# Nanobody substitutions against Cas2

The target is the CRISPR-associated endoribonuclease Cas2 from Desulfovibrionaceae.

Target sequence: MFMSKITRHLIAYDISCDKERYKVSKILEGFGFRVQESVFECDLTTQLKGRLIAKLEHLQIETGFVSIYPLGSHKPKDIGNAPPRINENYSFVI

Starting nanobody, numbered sequentially like the target: QVQLQESGGGLVQAGGSLRLSCAASGQISSIKAMGWFRQAPGKEREFVALINRKVGRTYYADSVQGRFTISRDNAETTVYLQMNSLKPEDTAVYYCAALKYLIRYVGSPPDYWGQGTQVTVSS

Structure prediction before any mutation:
Amino acid sequence: MFMSKITRHLIAYDISCDKERYKVSKILEGFGFRVQESVFECDLTTQLKGRLIAKLEHLQIETGFVSIYPLGSHKPKDIGNAPPRINENYSFVI
Amino acid sequence: QVQLQESGGGLVQAGGSLRLSCAASGQISSIKAMGWFRQAPGKEREFVALINRKVGRTYYADSVQGRFTISRDNAETTVYLQMNSLKPEDTAVYYCAALKYLIRYVGSPPDYWGQGTQVTVSS
Repeated sequence: MFMSKITRHLIAYDISCDKERYKVSKILEGFGFRVQESVFECDLTTQLKGRLIAKLEHLQIETGFVSIYPLGSHKPKDIGNAPPRINENYSFVI
Repeated sequence: QVQLQESGGGLVQAGGSLRLSCAASGQISSIKAMGWFRQAPGKEREFVALINRKVGRTYYADSVQGRFTISRDNAETTVYLQMNSLKPEDTAVYYCAALKYLIRYVGSPPDYWGQGTQVTVSS
């Protein structure tokens, strides 16, 4: 068994058009968990991140922003084969 | 392809004002937002201001909030940065920038850059 490296991301959006906001939230629900009204946490591999970004770009949103914050971007610590911290929002991707 | 051309930089005394302009050309229909970054000598390029092209919503760095105003022309191909109450720490090369998507992976650069225009604020 092998595991892809997973990095936690905080994803926040501020979008004024209801239809655009709904579409963004539905995509994010497929990748992680809502933690605030307009904020999700998503545990993403590089491949999942690419898919998420592509889905969001396809929406061509015009009335706001989606901001994606990698929560280890300034100093990655272990990575690779280190055991993941146990977290109910955490998942393995094959 | 999008090309961005800045103008309006120069030398001004502290407390003074300048207005920067940035004209976009090429495939401008692909641009969702335009704005400004700046780079002081020996420092990293930093965000200054951004305007959503379609709806006109604006965003500012804390260091310029209340002093700088970003706006756009009616054709949405030119953006302006009105810089008031200038301080010596505003001295930098100011770069126009454009975004193809309103999806920001924090730490990633804009899709397009201009060549930069120097702003120097003397004390």

All structures and binding effects described here are computed predictions, not measurements.

## Step 1: Lys54Arg and Tyr105Leu

In the nanobody's CDR2, Lys54 forms a salt bridge with target Glu62. In CDR3, Tyr105 hydrogen-bonds to target His9 and lies against Lys49, Ile68 and Pro70. Together, the substitutions score below the starting design, which remains the reference.

The pose shifts. Arg54 keeps the salt bridge, but Leu105 reaches only Ile68 and Pro70. Losing the tyrosine's reach and hydroxyl may be the cost, though neither substitution is tested alone.

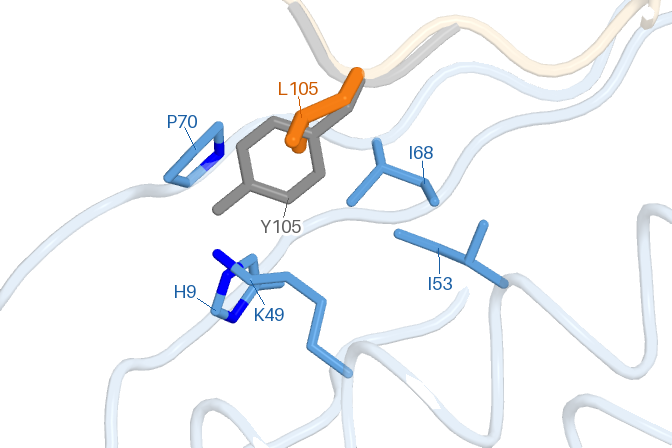
Tyr105Leu near target His9, Lys49, Ile68 and Pro70, with the old side chain gray, the new one orange and target residues blue. These views use one predicted model apiece and draw its polar contacts as dashes; the text counts only contacts that most of the models share.

## Step 2: Lys54Asn and Leu102Ile

Lys54 pairs with target Glu62, while Leu102 in CDR3 nestles against target Ile61, Glu62, Gly64 and Phe65 and makes a backbone hydrogen bond with Val66. The predicted effect is strongly negative.

The variant cannot be placed reliably on the target. Asparagine removes a charge and isoleucine moves a branch closer to the backbone, and either could be responsible.

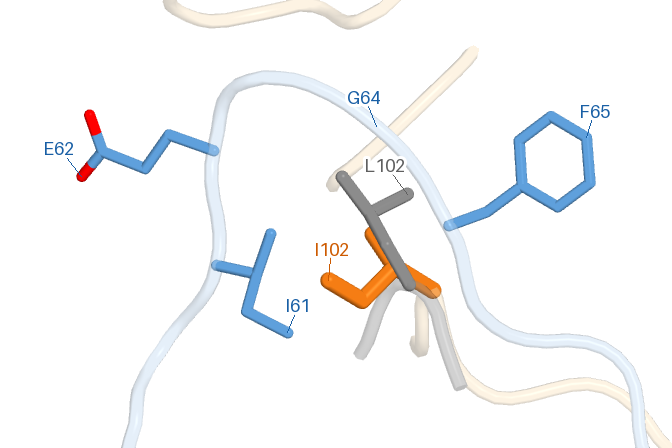
Leu102Ile beside target Ile61, Glu62, Gly64 and Phe65.

## Step 3: Arg104Ser

Arg104 in CDR3 touches target Phe65, hydrogen-bonds to Ser67, and pairs its backbone with Val66 and Ile68. With serine here, predicted affinity rises, and this design becomes the reference.

In a shifted pose, Ser104 keeps the backbone bonds and rests against Phe65 and Ser67. The pairing with the target's strand does not need arginine, and a small side chain may let it settle more easily.

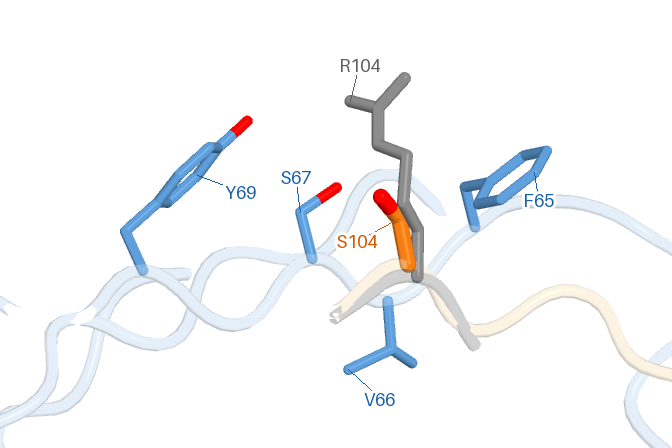
Arg104Ser with target Phe65, Val66, Ser67 and Tyr69.

## Step 4: Ile103Gln

Ile103 in CDR3 leans on Leu56 and Glu57 in a target helix. Glutamine is predicted to weaken binding sharply.

No dependable complex emerges. A polar amide is probably a poor substitute for a compact hydrocarbon next to the target's leucine.

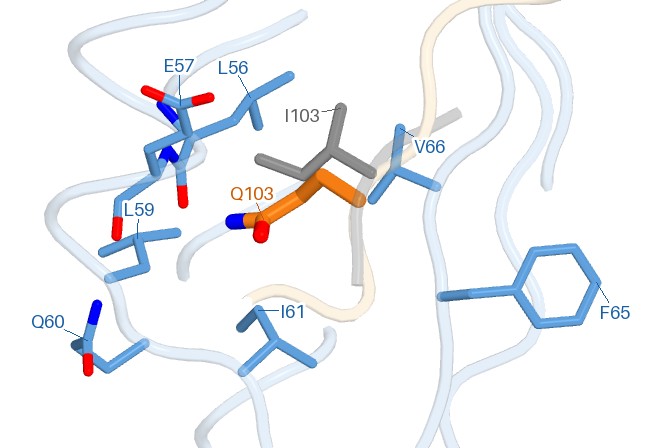
Ile103Gln among target residues including Leu56, Glu57, Ile61 and Val66.

## Step 5: Tyr101Ser

Tyr101 in CDR3 lies against target Glu57. The serine variant scores far below the reference.

Ser101 hydrogen-bonds to Glu57, and as the pose moves, the nanobody's Tyr105 regains target His9 and Lys49. However, its Lys32 loses a hydrogen bond to target Gln60 and contact with Glu62, and its Leu99 leaves Phe65. The ring seems to help seat the nanobody in a way that a new hydrogen bond cannot replace.

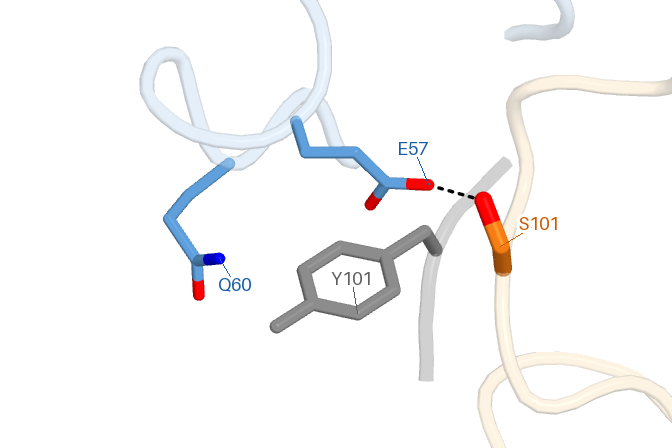
Tyr101Ser next to target Glu57 and Gln60.

## Step 6: Ser108Asn

Ser108 in CDR3 has no consistent contact with the target. The predicted effect of asparagine is positive, and it joins Ser104 in the reference.

Asn108 only grazes target Ser91, while the pose shifts and the nanobody's Tyr105 loses target Ile68. These contacts do not explain the gain.

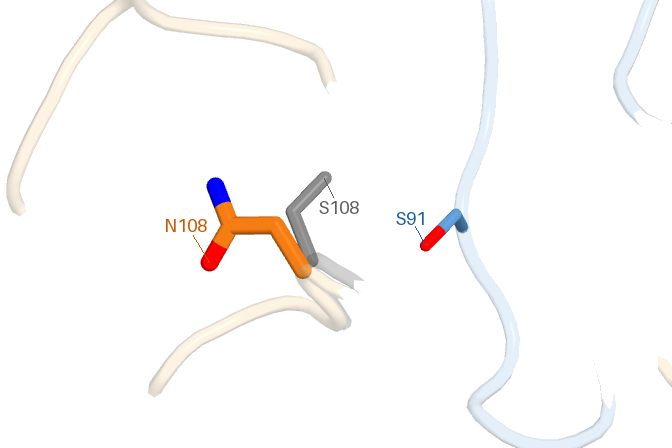
Ser108Asn near target Ser91, with the old binder laid onto the new pose.

## Step 7: Tyr101Ile and Ser104Asn

Tyr101 contacts target Glu57, and Ser104 touches Ser67 while pairing with the backbone of Val66 and Ile68. Predicted affinity falls with the two substitutions.

Ile101 still meets Glu57. Asn104 keeps the pairing, adds contacts with target Phe65 and Phe92, and hydrogen-bonds to the Phe92 backbone. The nanobody's Ile103 also reaches target Val66. Added contacts evidently need not help, and the cost could lie in the missing ring or the larger residue at 104.

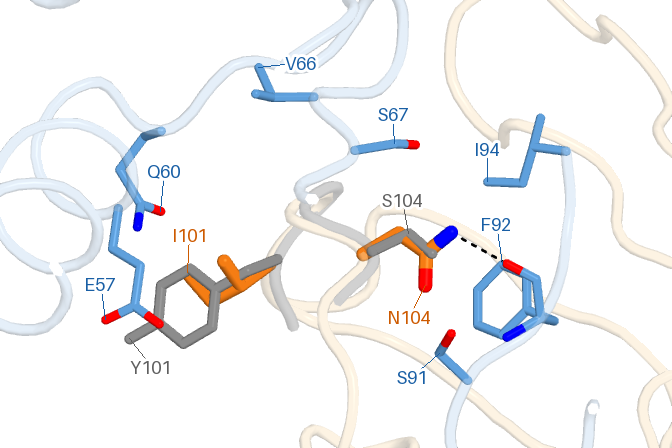
Tyr101Ile and Ser104Asn with target residues including Glu57, Ser67 and Phe92.

## Step 8: Tyr101Phe

This substitution removes only the hydroxyl from the ring beside target Glu57. Predicted affinity is essentially unchanged, and the reference keeps tyrosine.

Phe101 holds the same contact, although the pose moves and the nanobody's Tyr59 loses target Ile94. Set beside the serine and isoleucine variants, this suggests that the ring matters and the hydroxyl is dispensable.

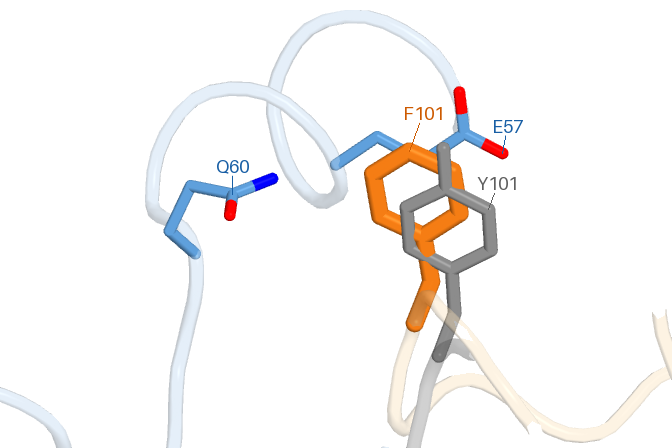
Tyr101Phe beside target Glu57 and Gln60.

## Step 9: Leu102Ile

Leu102, which sits against target Ile61, Glu62, Gly64 and Phe65 and bonds to the Val66 backbone, now changes on its own. Its isomer is predicted to weaken binding greatly.

Ile102 retains all these partners, and the nanobody's Asn52 even gains a hydrogen bond to the target's Gly64 backbone, so the contacts do not account for the drop. Branching next to the backbone may fit this spot poorly. This substitution could also have been enough to cause the loss in step 2.

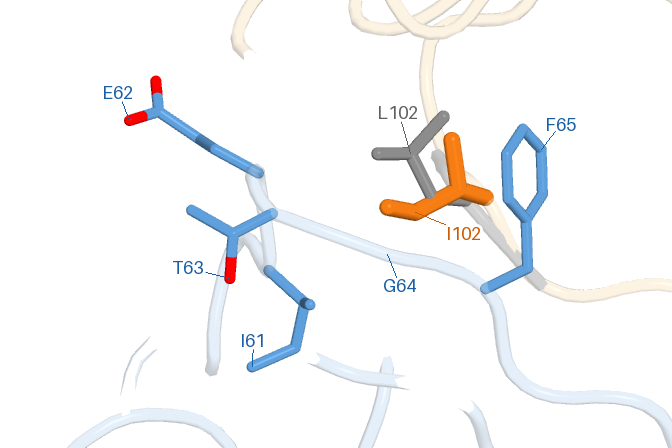
Leu102Ile against the target stretch from Ile61 to Phe65.

## Step 10: Tyr59His

Tyr59 in CDR2 rests on target Phe65 and Ile94. With histidine, the design scores below the reference.

His59 touches the same residues. Its smaller, more polar ring presumably covers these hydrophobic side chains less well.

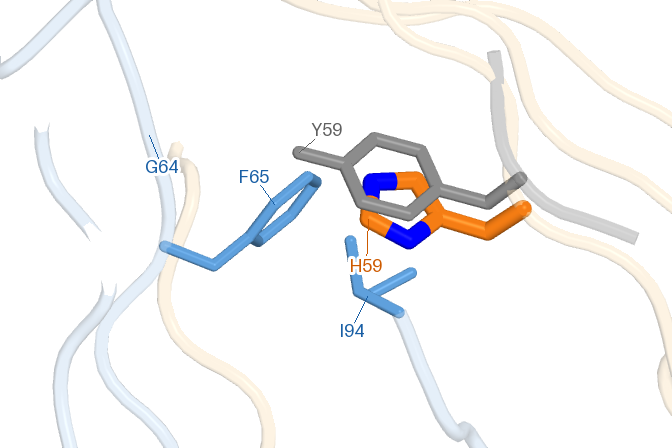
Tyr59His with target Gly64, Phe65 and Ile94.

## Step 11: Leu102Met and Ser104Gln

Leu102 contacts target Ile61, Glu62, Gly64 and Phe65, and Ser104 lies along the target strand at Ser67. The combined predicted effect is negative.

The pose shifts, with the backbone pairing intact at both positions. Met102 loses Ile61 and Glu62, while Gln104 adds Phe65 and a hydrogen bond to the target's Val93 backbone. A looser fit at 102 is a plausible cause, but this pair cannot establish it.

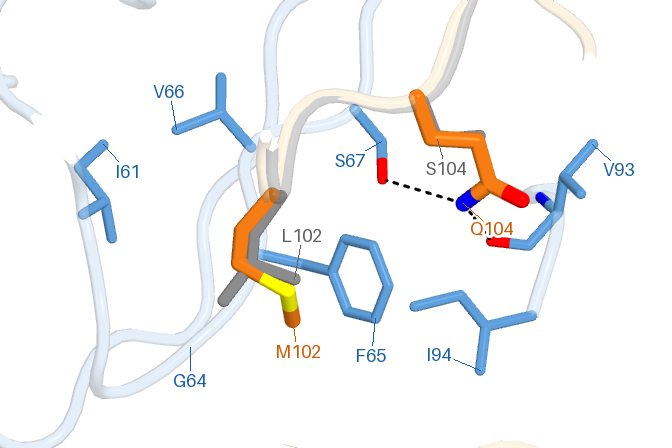
Leu102Met and Ser104Gln with target residues including Ile61, Phe65, Ser67 and Val93.

## Step 12: Leu102Tyr

An aromatic ring replaces the leucine lodged where the target's Ile61 and Glu62 loop runs into the Gly64 and Phe65 strand. Predicted affinity falls steeply.

The modelled complex is too uncertain to assign contacts. Tyrosine is probably too bulky for a site that seems sensitive to shape.

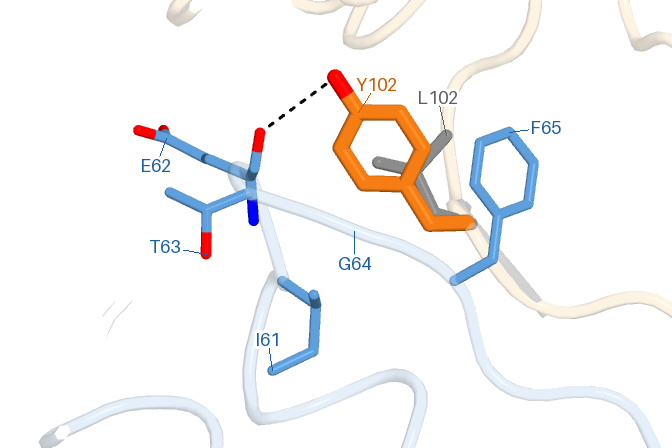
Leu102Tyr beside target residues Ile61 through Phe65.

## Step 13: Ile103Gly and Tyr105Phe

Ile103 touches target Leu56 and Glu57. Tyr105 by now rests on target Ile53 and makes a backbone hydrogen bond with Ser91. The pair scores far below the reference.

No reliable binding mode is found. Glycine removes a hydrophobic side chain and loosens the backbone, making it the likelier cause given step 4, although a contribution from Phe105 cannot be excluded.

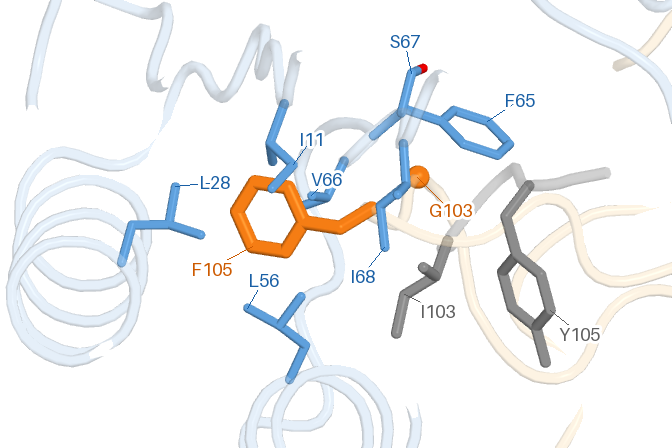
Ile103Gly and Tyr105Phe laid onto the earlier design's pose, with target residues including Leu56, Val66 and Ile68.

## Step 14: Asn52Leu and Arg57Lys

In CDR2, Asn52 hydrogen-bonds to the backbone of target Glu62, and Arg57 forms a salt bridge with target Asp14. The substitutions are predicted to strengthen binding, and both enter the reference alongside Ser104 and Asn108.

The pose adjusts. Leu52 gives up the hydrogen bond and settles against target Thr63, Gly64 and Phe65, while Lys57 preserves the salt bridge. More hydrophobic cover around Phe65 is a reasonable explanation, but the gain belongs to the pair.

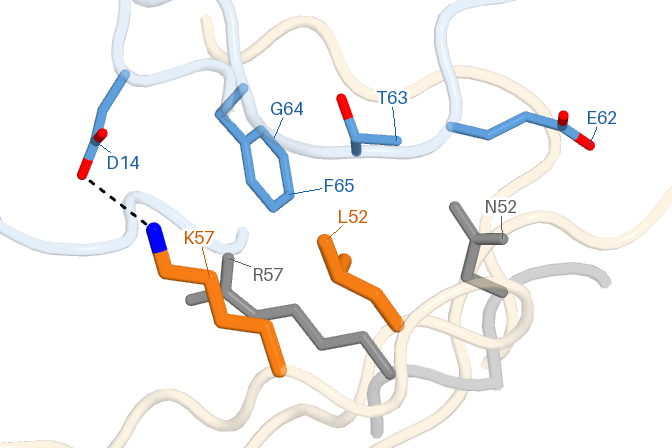
Asn52Leu and Arg57Lys with target Asp14 and Glu62 through Phe65.

## Step 15: Leu52Phe

The newly introduced Leu52 spans target Thr63, Gly64 and Phe65. The predicted effect of phenylalanine is strongly negative.

Phe52 keeps Gly64 and Phe65 but loses Thr63 as the pose moves. Hydrophobicity alone does not suffice, and the rigid ring may be too large to lie where leucine does.

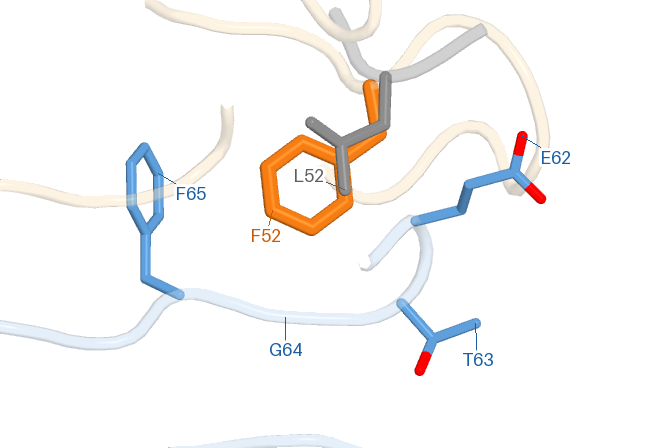
Leu52Phe next to target Glu62, Thr63, Gly64 and Phe65.

## Step 16: Leu102Glu and Ser104Val

Leu102 lies against target Ile61, Glu62, Gly64 and Phe65, and Ser104 against Phe65 and Ser67. Both bond to the target's backbone. Predicted affinity falls a long way.

The variant has no trustworthy placement. Glutamate would put a negative charge among hydrophobic groups and near target Glu62, which is probably unfavorable. Valine's share of the loss is unknown.

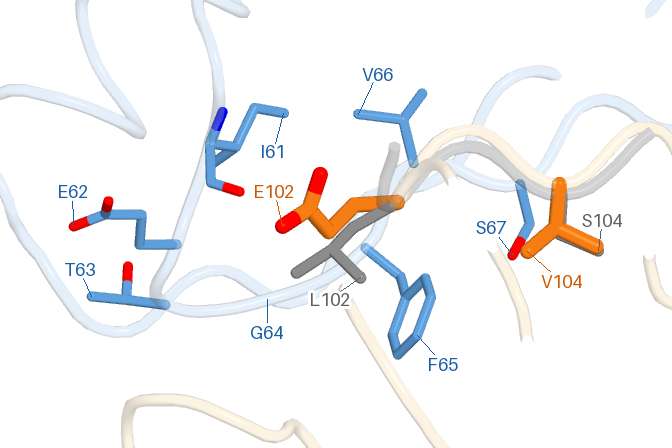
Leu102Glu and Ser104Val along target residues Ile61 through Ser67.

## Step 17: Lys54Tyr

Lys54 still touches target Glu62, though without its earlier salt bridge. Tyrosine is predicted to weaken binding.

Tyr54 also touches Glu62, so the partner is unchanged. A flexible, positive side chain may suit this acidic neighbor better than a neutral ring. Charge is no guarantee, however, since the pair containing Arg54 also lost ground.

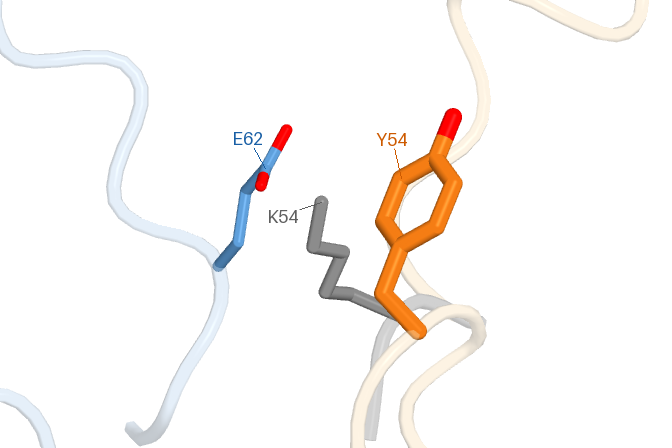
Lys54Tyr beside target Glu62.

## Step 18: Leu102Met

Methionine alone replaces the leucine that contacts target Ile61, Glu62, Gly64 and Phe65. This variant scores below the reference.

In a shifted pose, Met102 keeps the Val66 backbone bond and the other contacts but loses Glu62. The penalty is milder than with isoleucine or tyrosine, perhaps because a flexible chain can partly mimic leucine. It also supports a role for methionine in the loss at step 11.

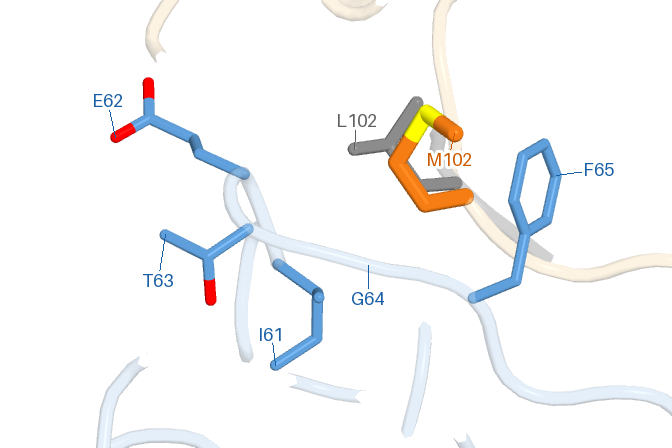
Leu102Met with target residues Ile61 through Phe65.

## The resulting design

The best design is the reference from step 14, carrying Asn52Leu, Arg57Lys, Arg104Ser and Ser108Asn. It scores far above the starting nanobody, and its interface is predicted with confidence.

Final sequence: QVQLQESGGGLVQAGGSLRLSCAASGQISSIKAMGWFRQAPGKEREFVALILRKVGKTYYADSVQGRFTISRDNAETTVYLQMNSLKPEDTAVYYCAALKYLISYVGNPPDYWGQGTQVTVSS

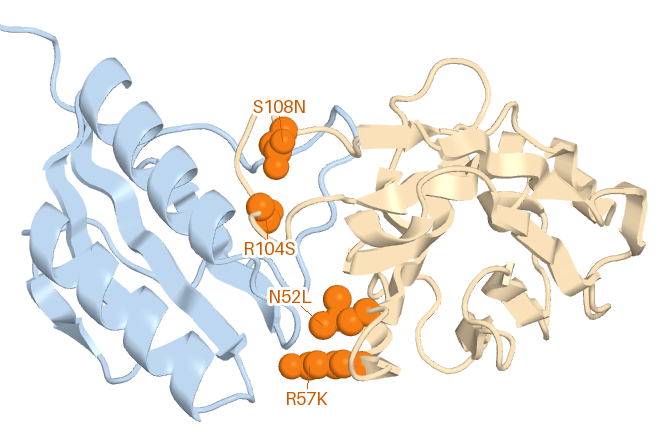
The whole final complex, with the target pale blue, the binder pale orange and side chains that differ from the start as orange spheres.

## What this target wants from a binder

The predictions favor a CDR3 that pairs with the target's strand, using the backbone of binder positions 102 and 104 to bond with target Val66 and Ile68. Leucine is preferred at 102, where isoleucine, methionine and tyrosine each lower predicted affinity. Small serine does best among the residues tried at 104. On the target's helix, the models favor an aromatic ring at 101 against Glu57 and hydrophobic Ile103 against Leu56. Tyr105 rests on target Ile53, though its role is never isolated. Asn108 is favored for reasons the contacts leave unclear.

Target Phe65 is the hydrophobic center, surrounded by the binder's Leu50, Leu52, Tyr59, Leu99 and Leu102. Around it, the favored design places Lys57 against target Asp14, Lys54 beside Glu62, and CDR1's Lys32 at Gln60 and Glu62.

The predictions argue against large rings at 52 and 102, a neutral ring at 54, more polar replacements at 59 and 103, and shrinking 101 to serine. They also caution against valuing a substitution for its extra hydrogen bonds, since several variants gain one and still lose predicted affinity.